The target is an iron-dependent repressor from Thermoplasmatales, or possibly one domain of it: MEITKKERDCIVKIKELSGSFPPRLSDLAVGLNIKPPTAIELLERLERKGLIKKEHGMIILTDNGNNEYSKIMLAHRTYETLLSMSGVSAEDACLQAEKIDYLMEPESMRHVLKSLGSPEKCPHGKPIPKE

The starting binder is an antibody Fv: VH: EVQLVQSGAEVKKPGESLKISCKGSGYTFTSNGIGWVRQMPGKGLEWMGMISPKLGKTYYSEKFKVQVTISADKSISTAYLQWSSLKASDTAMYYCARTAPGGAPTLDYWGQGTLVTVSS VL: DIVMTQTPLSLSVTPGQPASISCRSSQSLDNKWFPNALHWYLQKPGQSPQLLIYEISNRFSGVPDRFSGSGSGTDFTLKISRVEAEDVGVYYCMQSFDWPYTFGQGTKVEIK

The site spans target helices, strands and loops. One side carries L17, R24, S26 and V30, the stretch from I34 to P37 lies between, and the other side offers L25, I40, L43, E47 and I52 to K54. Binder residues take the prefix H: (heavy) or L: (light), and target residues take none. Numbering is sequential along each chain. All structures and binding effects here are computed, and none is measured. Each design is made from, and compared with, the best so far, called the reference.

Problem: H:P101, in CDR-H3, only grazes R24. Say we engineer H:P101D into the binder. Is the prediction a gain, a loss, or no real change in binding?

Solution: A gain. The aspartate rests against R24 and forms a salt bridge with it, a charge pairing that proline cannot offer and that probably explains the improvement. The edit is carried forward.

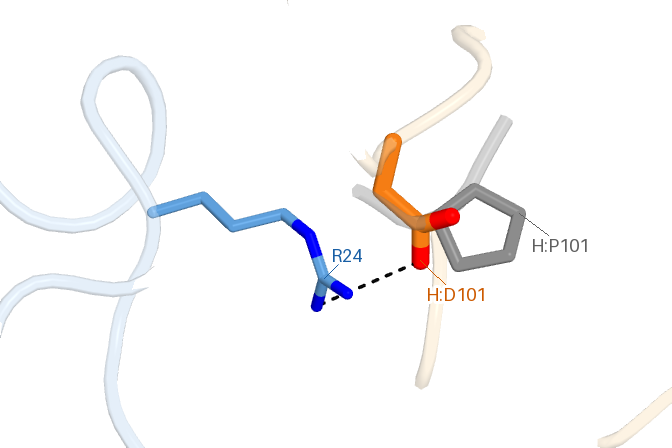
H:P101D beside R24, with the old side chain gray, the new one orange and the target blue. The close-ups each come from a single predicted structure, whose polar contacts are dashed; a bond that most other predictions lack is treated as absent in the text.

Problem: L:D98, in CDR-L3, lies against P37. Say what L:D98I does to the modelled interaction with the target.

Solution: It loosens the interaction greatly, and the reference stays. The variant cannot be placed reliably on the target. The old contact does not explain this, since isoleucine could also sit against a proline. Perhaps aspartate helps shape the loop.

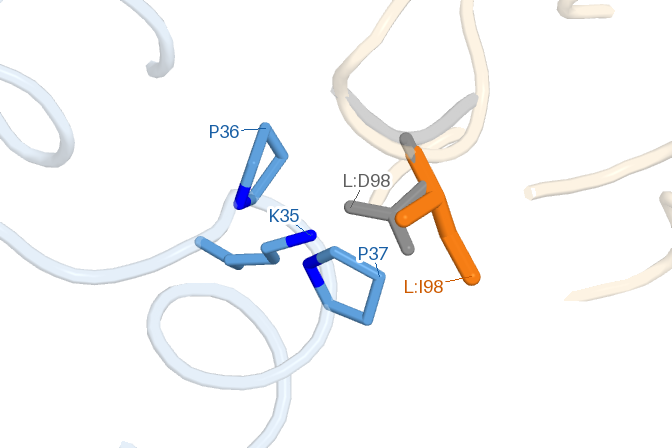
L:D98I laid onto the earlier pose, near K35, P36 and P37.

Problem: L:F34, in CDR-L1, touches L25, I40 and K54. Is L:F34D predicted to render the binder less effective?

Solution: Yes, less effective, so the edit is dropped. No dependable binding arrangement emerges. A likely reason is that a small, charged side chain is costly to bury against the hydrophobic L25 and I40.

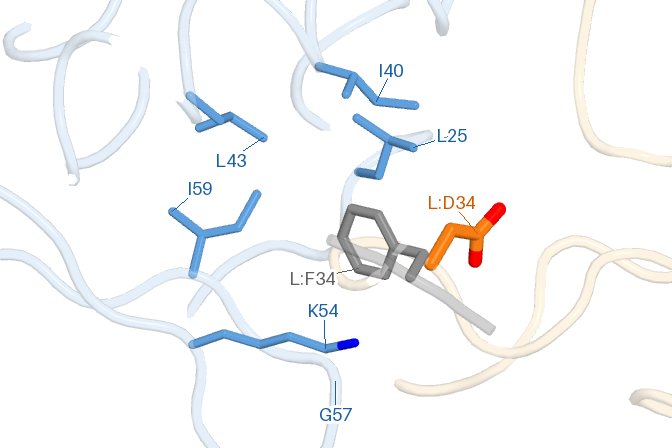
L:F34D with L25, I40, L43 and K54.

Problem: H:D101 pairs with R24, and L:D98 touches P37. L:W99, in CDR-L3, covers A29, V30, K35 and P36 and has a backbone hydrogen bond to K35. Is H:D101E + L:D98G + L:W99Y likely to strengthen binding?

Solution: No, it is predicted to weaken it greatly, and the reference stands. The pose is too uncertain to read. Glutamate lengthens the acid, glycine adds flexibility and tyrosine shrinks the ring, and any of these could contribute.

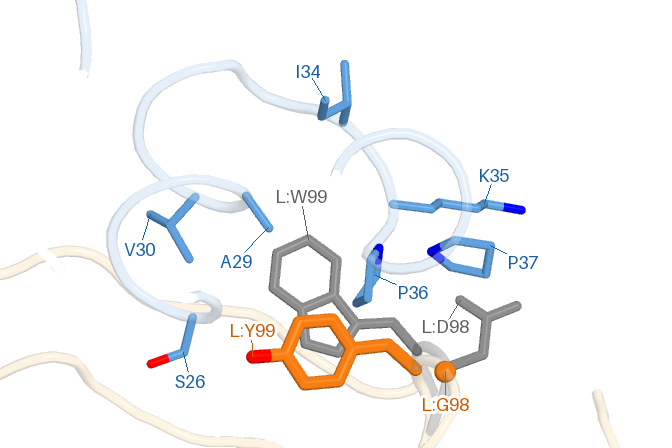
L:W99Y + L:D98G near A29, V30 and K35 to P37.

Problem: H:K57, in CDR-H2, touches V30. In CDR-L3, L:F97 meets P37, while L:W99 covers A29, V30, K35 and P36. Would H:K57W + L:F97Y + L:W99V be expected to bind more weakly than the reference, or more strongly?

Solution: Far more weakly, and none of the edits is kept. The binder finds no trustworthy position. Trading a broad tryptophan for a small valine is a plausible cause, though this design does not isolate it.

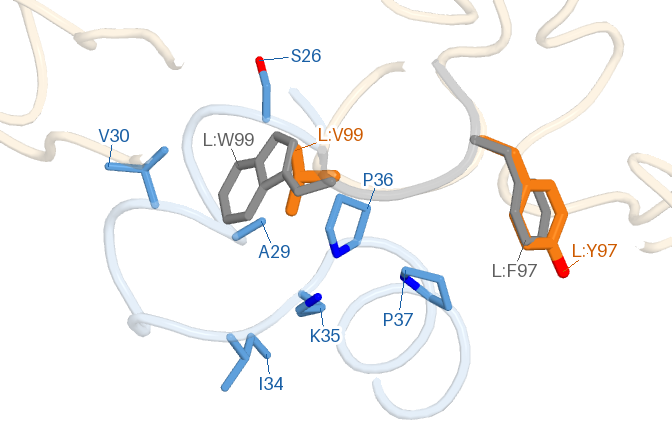
L:W99V + L:F97Y laid onto the earlier pose, near V30 and K35 to P37.

Problem: H:K57 rests on V30. State how H:K57Q alters the computed interaction between binder and target.

Solution: It leaves the interaction essentially unaltered, and the reference keeps lysine. Glutamine just brushes V30 and G31, while elsewhere L:W33 picks up I40. The positive charge at this position seems to matter little.

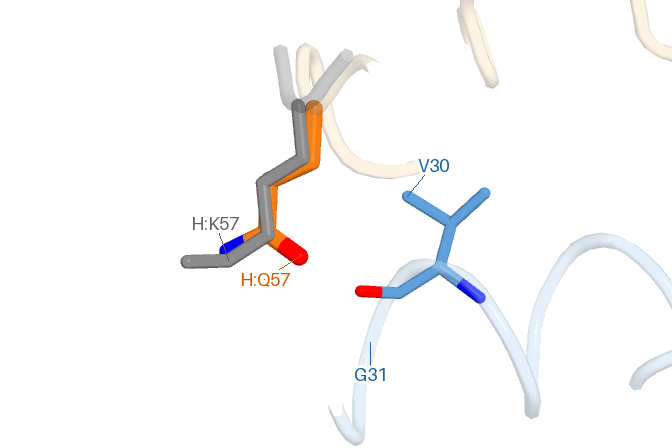
H:K57Q beside V30 and G31.

Problem: L:K32, in CDR-L1, pairs with E47 in the starting binder but only skims E44 in the reference. Say we introduce L:K32W. Gain, loss, or no real change in predicted binding?

Solution: A gain, and this design becomes the reference. Tryptophan lies along the helix over I40, L43, E44 and E47. Its neighbour L:W33 trades E47 for L25 and I40, and L:F34 leaves K54. Wider coverage of the helix probably accounts for the benefit.

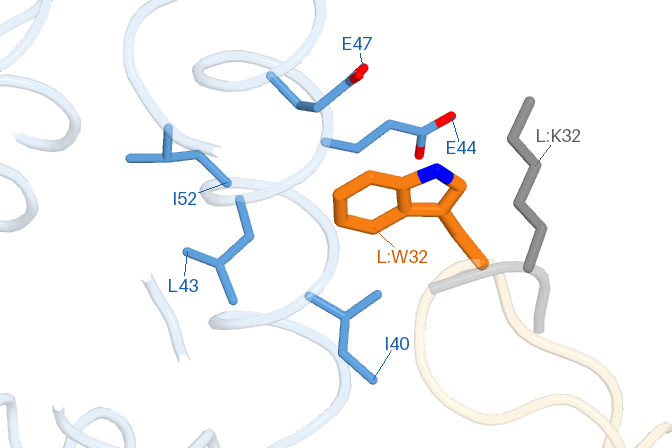
L:K32W with I40, L43, E44 and E47.

Problem: H:D101 now has both its salt bridge with R24 and a hydrogen bond to S26. Say what H:D101R is expected to do to the interaction.

Solution: It loosens the interaction, so aspartate stays. Arginine pairs with D27 instead, and the binder shifts. Some contacts appear, such as H:P105 against S26, but H:K54 and H:L55 lose their hold on L17. A positive charge presumably suits the neighbourhood of R24 poorly, and the new salt bridge does not seem to compensate.

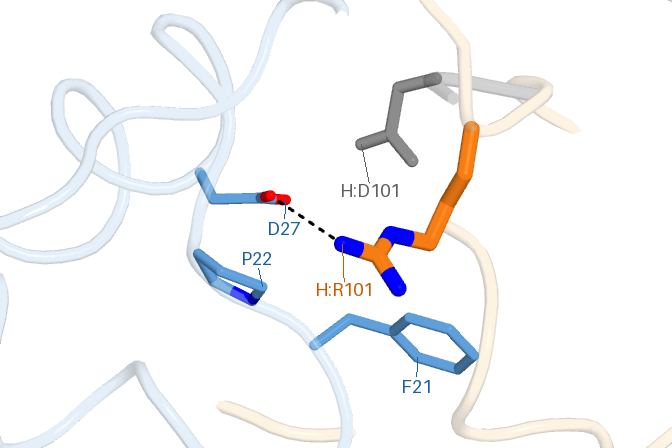
H:D101R near F21, P22 and D27, with the old binder laid onto the new pose.

Problem: L:F34 touches L25 in the current reference. Does L:F34L render the modelled binder less effective?

Solution: Yes, less effective, and the edit is set aside. Leucine reaches both L25 and I40, but L:W32 loses I40. The two side chains may compete for that residue, so a local gain could cost a more useful contact nearby.

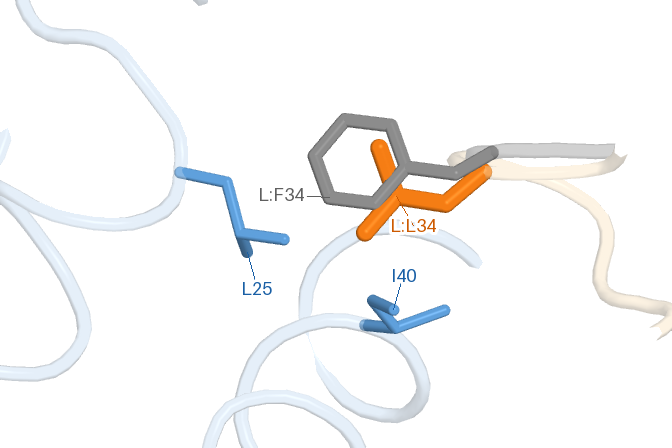
L:F34L beside L25 and I40.

Problem: L:W99 spreads over A29, V30, K35 and P36, with its backbone hydrogen bond to K35. Is L:W99Y alone likely to strengthen binding?

Solution: No, predicted binding is much weaker, and tryptophan stays. Tyrosine retains only the contact with P36. Losing the hydrogen bond together with most of the packing probably unseats this part of CDR-L3.

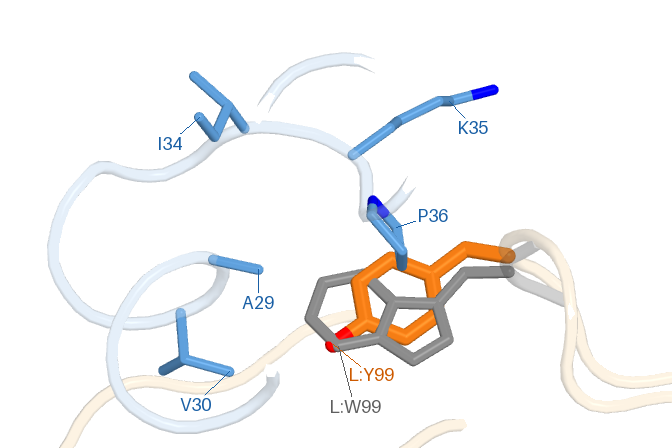
L:W99Y with A29, V30, K35 and P36.

Problem: H:D101 engages R24 and S26, L:W32 lines the helix from I40 to E47, and L:W99 covers A29, V30, K35 and P36. Would H:D101Y + L:W32D + L:W99R bind more weakly than the reference, or more strongly?

Solution: Far more weakly, by prediction, so the reference holds. No credible pose is found. The edits remove the acid facing R24, put one near E44 and E47, and bring a positive charge to a largely nonpolar patch. Each may hurt, but their shares cannot be separated.

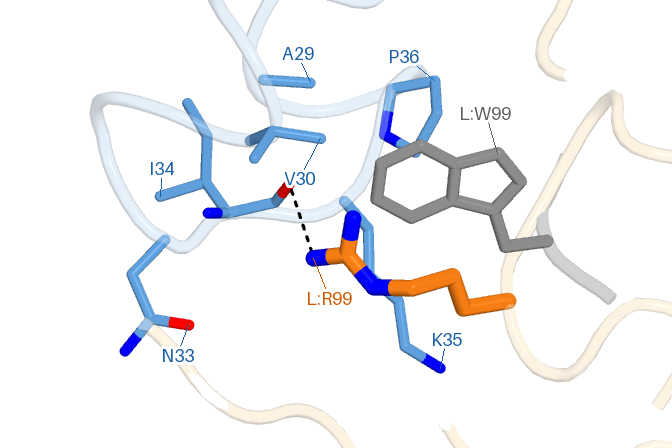
L:W99R near A29, V30 and N33 to P36.

Problem: L:W32 touches I40, L43, E44 and E47, L:F34 touches L25, and L:F97 touches P37. State how L:W32K + L:F34L + L:F97Y alters the predicted interaction.

Solution: The interaction is enhanced, and all three edits enter the reference. The restored lysine forms a salt bridge with E47 and meets K54 through packing and a backbone hydrogen bond. L:L34 and L:Y97 each add I40 to the old contact. Elsewhere, H:D101 loses its salt bridge and H:K54 its bond to L17, while H:G102 gains a backbone hydrogen bond to R24. Leucine may fit better once L:W32 no longer claims I40, but no single edit can take the credit.

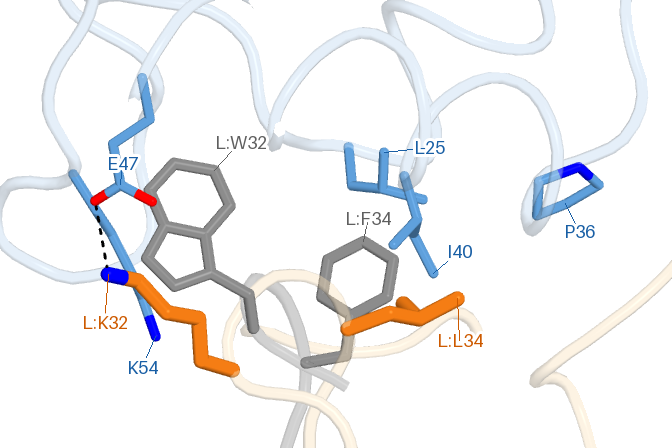
L:W32K + L:F34L near L25, I40, E47 and K54, with the old binder laid onto the new pose.

Problem: In this reference, L:W99 covers A29, V30, I34, K35 and P36 and hydrogen-bonds to K35. Say we make L:W99Y here. Gain, loss, or no real change in computed binding?

Solution: No real change, and the reference stays. Tyrosine sits against K35 and P36 and this time preserves the backbone hydrogen bond, although H:L55 loses L17. That surviving bond may be why an edit so costly in the earlier background is tolerated here.

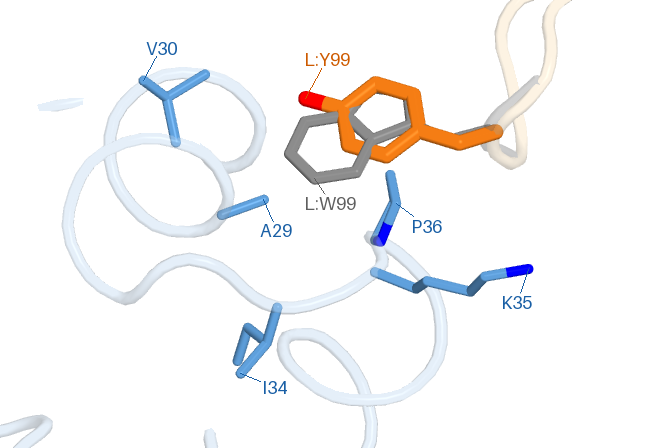
L:W99Y beside A29, V30 and I34 to P36.

Problem: H:D101 contacts R24 and S26, L:K32 holds E47 and K54, and L:W99 covers its patch around K35. Say what H:D101S + L:K32Y + L:W99Y does to the modelled interaction.

Solution: Nothing notable; the interaction holds, and the edits are not adopted. Serine makes no lasting target contact. L:Y32 gives up the salt bridge but keeps the packing and backbone bond with K54, and L:Y99 keeps the bond to K35. In this background, the two charged side chains appear replaceable.

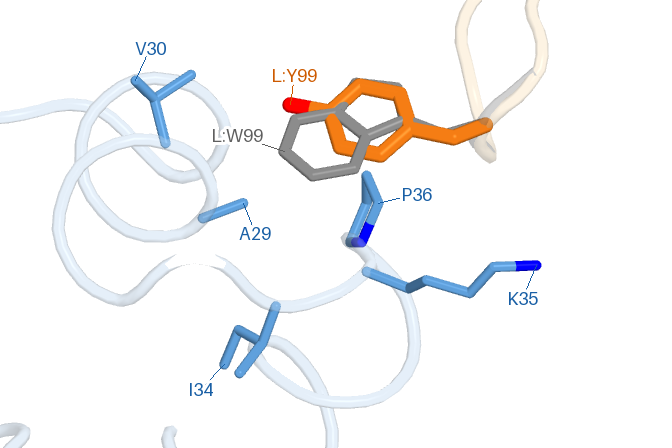
L:W99Y shown with A29, V30, I34, K35 and P36.

Problem: H:P105, in CDR-H3, rests on S26. L:L34 touches L25 and I40, and L:Y97 touches P37 and I40. Is H:P105T + L:L34D + L:Y97N likely to strengthen binding?

Solution: No, it is expected to weaken it sharply, and the reference is unchanged. The binder's placement becomes uncertain. Small polar groups probably serve the hydrophobic surface around I40 poorly, in line with L:F34D, though the heavy-chain edit may also contribute.

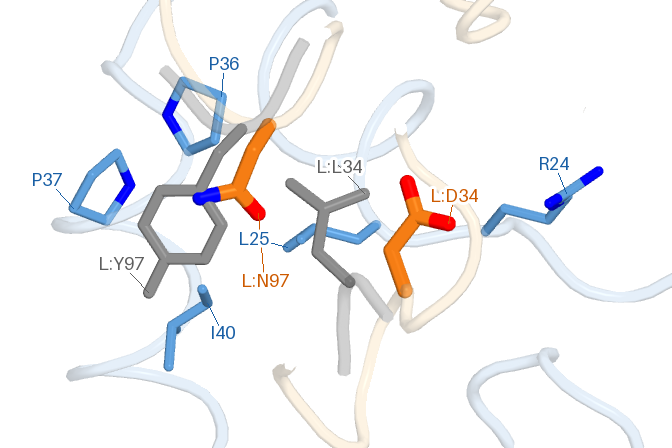
L:L34D + L:Y97N near L25, P36, P37 and I40.

The best design overall carries H:P101D + L:F34L + L:F97Y. Its interface is confidently modelled, and it is predicted to bind far better than the start: VH: EVQLVQSGAEVKKPGESLKISCKGSGYTFTSNGIGWVRQMPGKGLEWMGMISPKLGKTYYSEKFKVQVTISADKSISTAYLQWSSLKASDTAMYYCARTADGGAPTLDYWGQGTLVTVSS VL: DIVMTQTPLSLSVTPGQPASISCRSSQSLDNKWLPNALHWYLQKPGQSPQLLIYEISNRFSGVPDRFSGSGSGTDFTLKISRVEAEDVGVYYCMQSYDWPYTFGQGTKVEIK

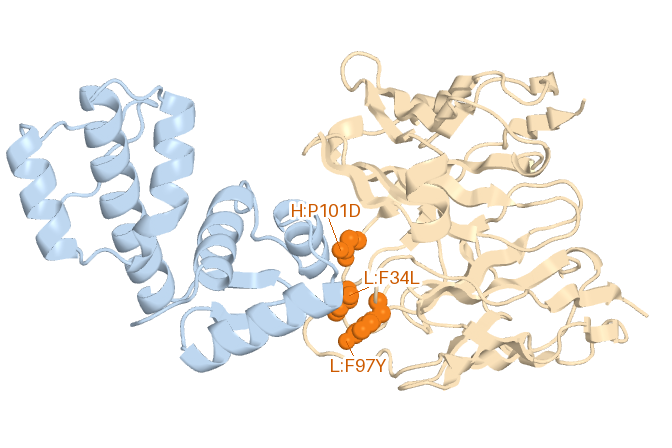
The whole final complex, with the target pale blue, the binder pale orange and the side chains that differ from the start as orange spheres.

The predictions favor a binder whose light chain covers the target's nonpolar surface. L:L34 and L:Y97 share I40 and extend to L25 and P37, while L:W33, never edited, lies over L43, E47 and the neighbouring strands. L:W99 covers A29, V30 and I34 to P36, and tyrosine matches it only in designs that keep the backbone bond to K35. At L:32, lysine can pair with E47 or tryptophan can cover the helix, but leucine at L:34 fares poorly beside that tryptophan.

On the heavy chain, the predictions favor aspartate over proline or arginine at H:101, facing R24 and S26, although serine is tolerated in one combination. H:L55 covers L17 and V30, and H:57 accepts lysine or glutamine. They argue against arginine at H:101, aspartate at L:34 and isoleucine at L:98. Nonaromatic residues at L:99 also look risky, though they appear only alongside other edits.